Interviewer: The target is an antitoxin Xre/MbcA/ParS-like toxin-binding domain-containing protein from Alphaproteobacteria: MQATETGAVSEARRIAKFMGLSDWAKVDDLALVERVAKGFPVKTATVVIERIDPQGKFVRATDIIPKSTLHRRKHALTKDESEKVWALSKVFYEVLKIYHDDAGRAARFMIQEHPMLGGRTPIDLAKESIAGADLVLKLLAKADAGVAA

The starting design is a 92-residue minibinder: PSRRLRRLKRELGQRFPLPGPADILDAFALLGQLVKAAKAGDPEEASEVIAELARILGFDPEDLARLSAEELEELRQEHIRLFQERAARASR

Folding the sequences together gives this model.
Amino acid sequence: MQATETGAVSEARRIAKFMGLSDWAKVDDLALVERVAKGFPVKTATVVIERIDPQGKFVRATDIIPKSTLHRRKHALTKDESEKVWALSKVFYEVLKIYHDDAGRAARFMIQEHPMLGGRTPIDLAKESIAGADLVLKLLAKADAGVAA
Amino acid sequence: PSRRLRRLKRELGQRFPLPGPADILDAFALLGQLVKAAKAGDPEEASEVIAELARILGFDPEDLARLSAEELEELRQEHIRLFQERAARASR
């Protein structure tokens, strides 16, 4: 069974499109593993950060990748850098879904302290590490599941 | 706990889950902000937070405005408890 534009589109494909990956239509779970290992284009980090924080108020590309990497626009991100960019993209994509694409409310969620996150902000956790991003994703999933009754 | 606090906790329990996940998540942040503003004695911050929080929770803003910082903390803990209970049932 194939996945098409009119059929079930994988979440990975939607997030890849959000990130501006030129080959987003070919992304599925296995392809994502290979793309991360190969490394995303360096511009992917700036595209993602600009979509999350177009005014530059709470996150910068240099929070998640080295400044020297950012200056080498023709190179790919490393595997580790690509994983961080992917994780941050997934977090914000899921936040936008919850807030019905209201970017202002999504951004406000990202910068507010939450008791379920130990009093830390979603953006600080998500940009710090893959594990931090995963904690935020789990909070979002619990909120979504909590209303499914 | 005061009669007002007991009533509000009961009403919160009756209305939970809130209309959507965004409201649940926003209530976490707003309750925390309100407790902080109440402890700091910052009525301008408290007033803005109260208006939005009351709308989300379906409460009369004056009921929230009349709660002490300690009572607001109890309400915040009740929201956390309701969320955790609900999430645990859903993830069984």

Where do they meet?

Designer: Binder helices 2 and 5 lie against a helical surface bearing target I98, Y99, F109, L139 and A143, and against the target's Q112–M116 loop. All structures and binding effects here come from prediction, not laboratory measurement.

Interviewer: Is P21→W + F28→M + F83→M an improvement or a regression?

Designer: A large predicted regression. Binder P21 in helix 2 originally touches target I98, A143, D144 and V147, while F28 and F83 share target M116. The variant has no reliable bound arrangement, so its contacts can't explain the loss.

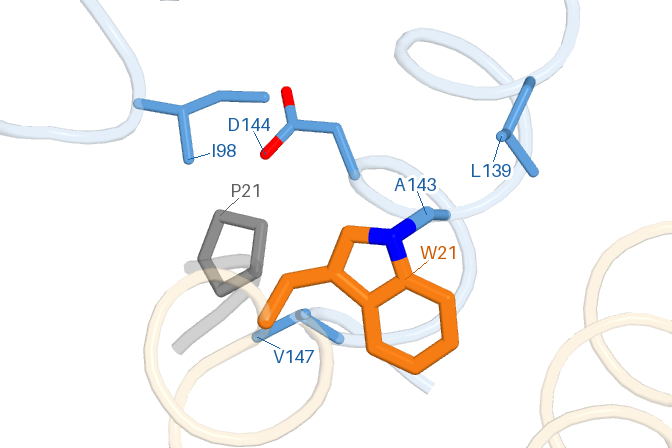
P21→W near target I98, A143, D144 and V147, with the old side chain gray, the new one orange and target residues blue. In every panel, a dashed line is a polar contact in that particular model; the discussion ignores those that don't recur across predictions.

Interviewer: Is the binder improved by F28→E?

Designer: It appears so in the prediction, and this becomes the best design so far. Glutamate keeps phenylalanine's contacts with target P115 and M116, and adds hydrogen bonds to H114 and the M116 backbone. Binder A29 also reaches H114. A flexible side chain may fit this loop better than the ring.

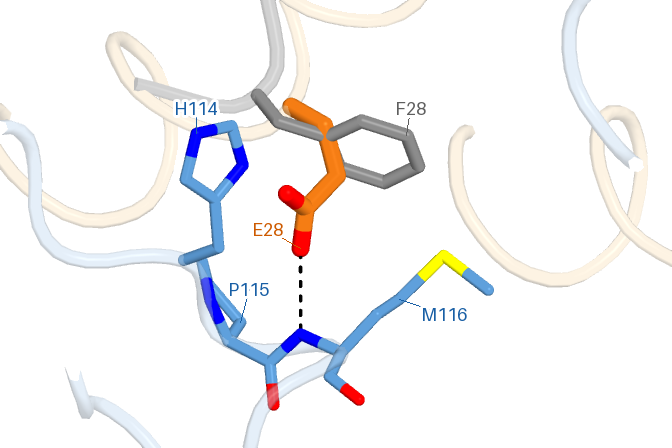
F28→E beside target H114, P115 and M116.

Interviewer: How does E70→D affect affinity?

Designer: There is no discernible predicted effect, so E70 stays. Neither acid makes lasting target contact from this spot in helix 5.

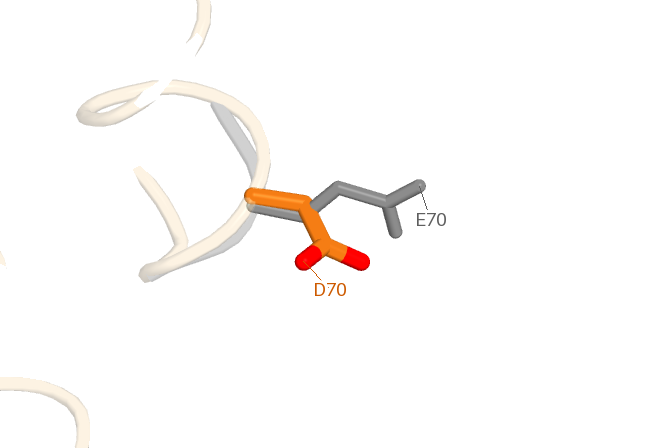
E70→D, with no target residue close enough to draw.

Interviewer: Is K9→M better or worse than the best design so far?

Designer: Neither; it is predicted to perform on par, and K9 stays. This helix 1 position is off the interface with either side chain.

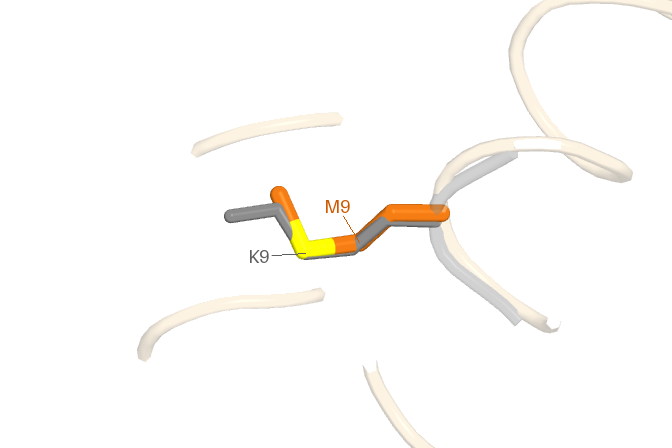
K9→M, with no target residue nearby.

Interviewer: Does A29→Y help?

Designer: It appears not; predicted binding worsens sharply. Alanine in helix 2 sits against target Q112 and H114, but tyrosine keeps only Q112, and binder E28 loses its bond to the M116 backbone. The ring probably needs more room than the loop allows.

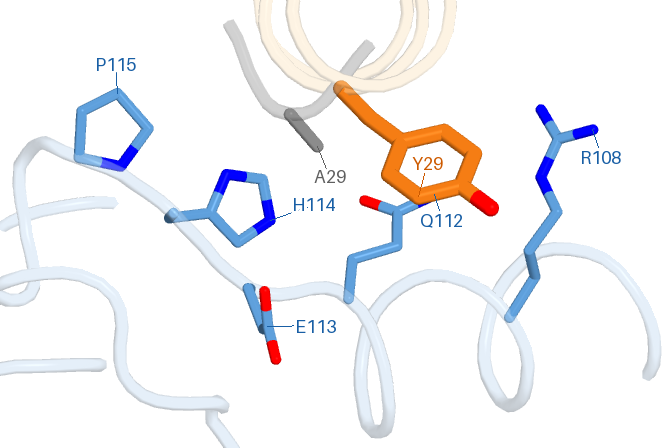
A29→Y near target Q112, H114 and P115.

Interviewer: Evaluate L30→Y + F83→K + R86→F.

Designer: Predicted affinity falls steeply. In helix 5, F83 nestles among target M116, L139, K142 and A143, whereas lysine only grazes G146. Replacing R86 removes its G146 contact and a hydrogen bond to the target's A149 backbone. Position 30 stays marginal. A charge in a largely nonpolar patch is a plausible problem, but the mutations aren't separated.

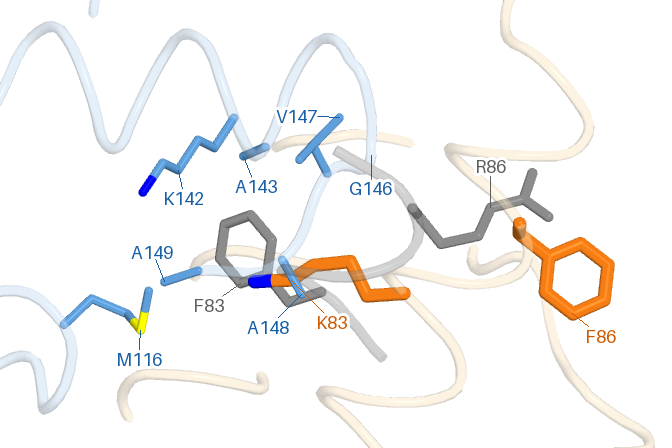
F83→K + R86→F near target M116, K142, A143 and G146.

Interviewer: Is F83→Q alone an improvement or a regression?

Designer: A predicted regression. Glutamine loses target L139 and only brushes the ring's other partners, while binder E28 lets go of H114. This suggests that the patch needs a broad hydrophobic side chain.

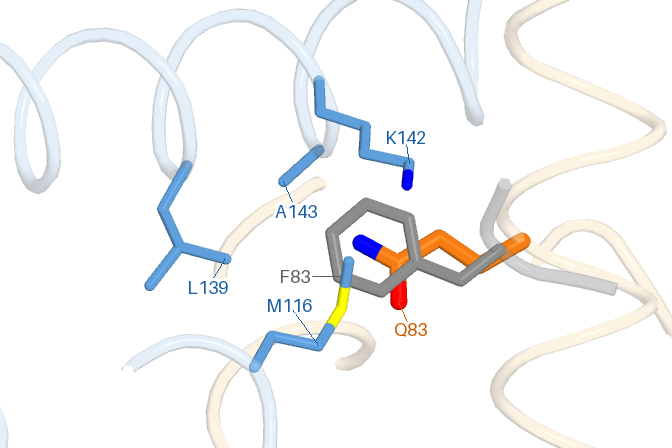
F83→Q among target M116, L139, K142 and A143.

Interviewer: Is the binder improved by D26→W?

Designer: No, modelled binding is much worse. The helix 2 aspartate hydrogen-bonds to target Y99 and forms salt bridges with R105 and R108. Tryptophan touches Y99 and R108 but makes none of those bonds, so negative charge seems more useful here than surface area.

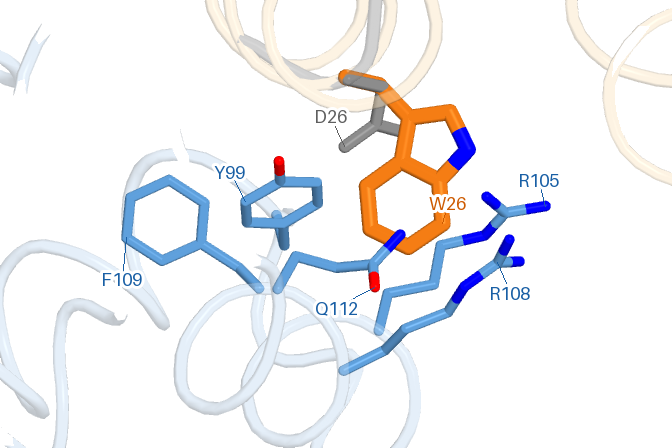
D26→W near target Y99, R105 and R108.

Interviewer: What does A29→L do to affinity?

Designer: Predicted affinity drops greatly. Leucine keeps target Q112 and H114 and adds F109, but binder E28 loses both hydrogen bonds and its packing against M116. As with tyrosine, extra bulk probably disturbs how helix 2 sits against the loop.

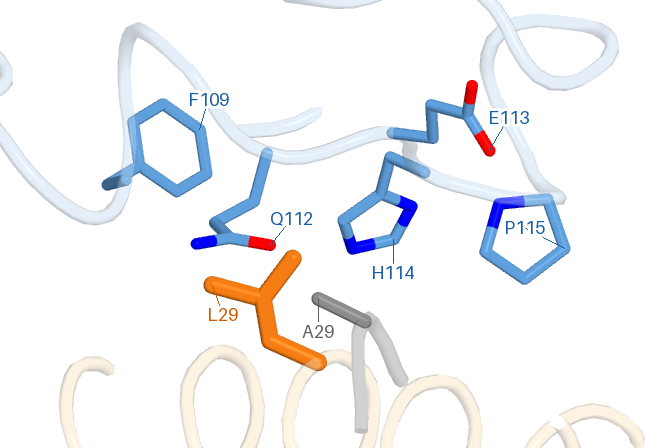
A29→L near target F109, Q112 and H114.

Interviewer: Is E28→L a step up or down?

Designer: Neither; it is predicted to be level, and E28 stays. Leucine touches target H114 and P115 without hydrogen bonds, so those bonds appear dispensable. Both residues reach H114, which the original phenylalanine doesn't, hinting that fit matters more than charge.

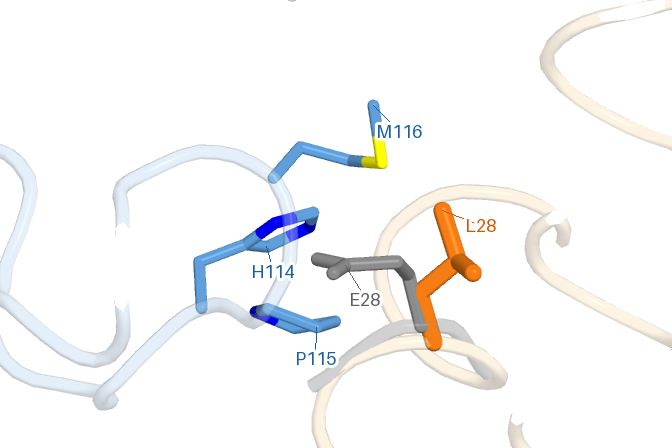
E28→L beside target H114, P115 and M116.

Interviewer: Does D23→R + D26→E + A29→P improve the binder?

Designer: It appears not; predicted binding is far worse, with no dependable placement on the target. D23 has no stable contact to lose, but D26 and A29 do. Proline could distort helix 2, and a longer acid could misalign the salt bridges, though neither idea is isolated.

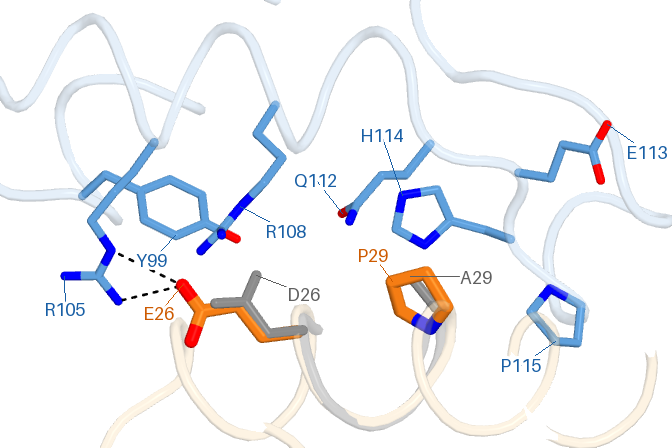
D26→E + A29→P near target Y99, R105, R108, Q112 and H114.

Interviewer: Evaluate L25→F + Q84→T + A87→I.

Designer: Computed affinity decreases greatly. Binder L25 in helix 2 fits among target I98, F109, L139 and A143; phenylalanine trades I98 for L140. Threonine weakens position 84's contact with target M116, and isoleucine at 87 gains one, while E28 loses it. The larger residues may shift the helices, but no single mutation can be blamed.

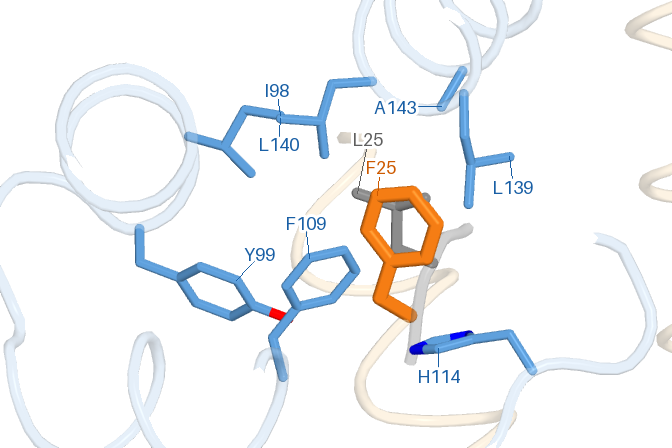
L25→F among target I98, F109, L139, L140 and A143.

Interviewer: Is A87→F an improvement or a regression?

Designer: A predicted regression. The ring keeps alanine's contact with target K142 and adds A145, but binder Q84 loses M116. Bulk may nudge helix 5 out of position.

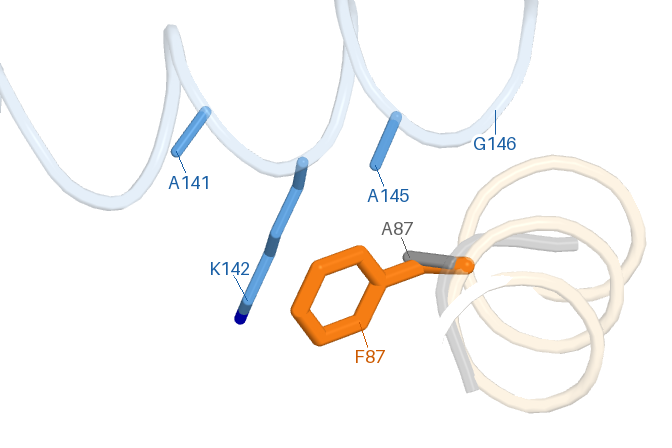
A87→F near target K142 and A145.

Interviewer: Is the binder improved by P21→Y?

Designer: No, predicted binding is much weaker. Tyrosine retains target I98, A143, D144 and V147 and even hydrogen-bonds to D144, so the contacts don't explain the result. Proline's compact, rigid shape may suit this part of helix 2.

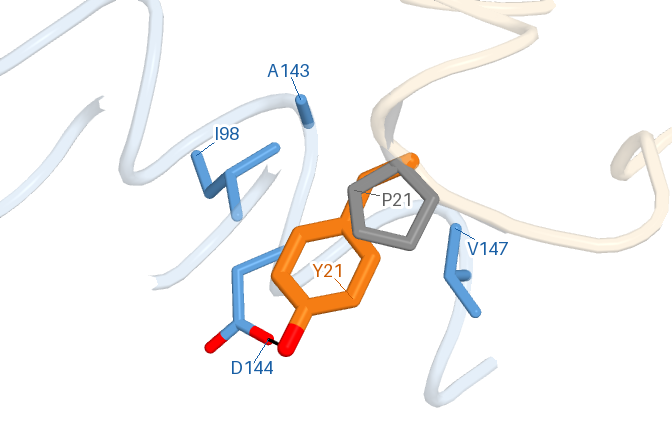
P21→Y among target I98, A143, D144 and V147.

Interviewer: How does G32→W affect affinity?

Designer: It has no discernible predicted effect, so G32 stays. Glycine in helix 2 skims target P115, while tryptophan lies against E113 and P115. Binder R76 loses P115 and I80 loses M116, so gains and losses may cancel.

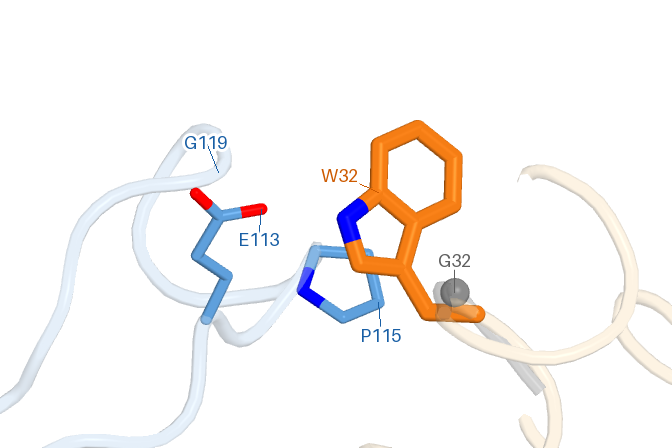
G32→W beside target E113 and P115.

Interviewer: Is E48→R + R76→M + Q84→R better or worse?

Designer: It is predicted to be better, and becomes the best design so far. The partners are unchanged: in helix 5, position 76 touches target P115 and 84 touches M116, while 48 in helix 3 has no steady contact. Methionine may suit the nonpolar proline ring, but the contacts don't account for the gain, and credit belongs to the set.

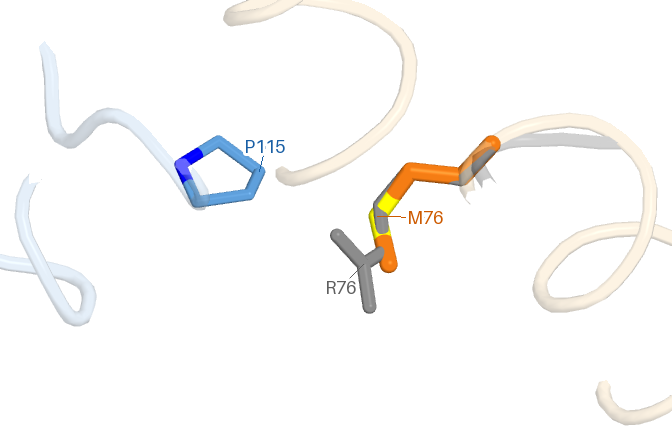
R76→M beside target P115.

Interviewer: Does A22→F + L25→F + R84→E help?

Designer: It appears not; predicted binding worsens greatly. F22 keeps target Y99 and adds R105, F25 again trades I98 for L140, and E84 leaves M116 for a salt bridge with K142. Binder P17, P21 and D26 each lose a contact, suggesting that helix 2 is displaced. Both variants containing L25→F fare poorly, though it never appears alone.

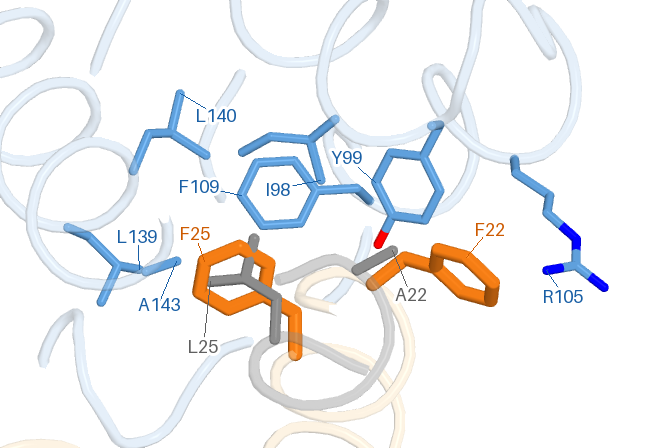
A22→F + L25→F near target I98, Y99, R105, F109 and L140.

Interviewer: Which design is best overall?

Designer: The one carrying F28→E + E48→R + R76→M + Q84→R. It is predicted to bind far better than the start, with a confidently modelled interface.

Its sequence is: PSRRLRRLKRELGQRFPLPGPADILDAEALLGQLVKAAKAGDPEEASRVIAELARILGFDPEDLARLSAEELEELMQEHIRLFRERAARASR

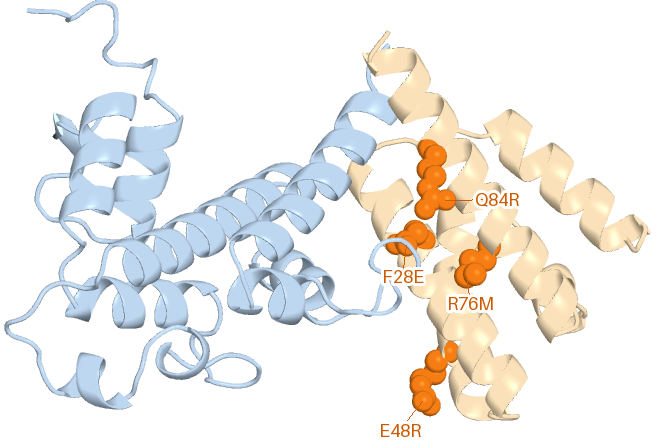
The final complex, with the target pale blue, the binder pale orange and side chains that differ from the start as orange spheres.

Interviewer: What does this target want from a binder?

Designer: The predictions favor a close-fitting nonpolar core: binder P21 and L25 against target I98 and A143, and F83 against M116 and L139. Beside it, they favor aspartate at binder 26 for target Y99 and R105, with binder K36 and E52 pairing with target E113 and R108.

At the target's loop, they favor glutamate or leucine at binder 28 and a small alanine at 29. Binder M76 and R84 cover target P115 and M116, though their benefit is seen only together with R48.

They disfavor bulk at binder 21, 29 and 87, and possibly 25, along with a polar residue at 83 or tryptophan in place of the acid at 26. Extra contacts seem to offer little when they unsettle the neighboring ones.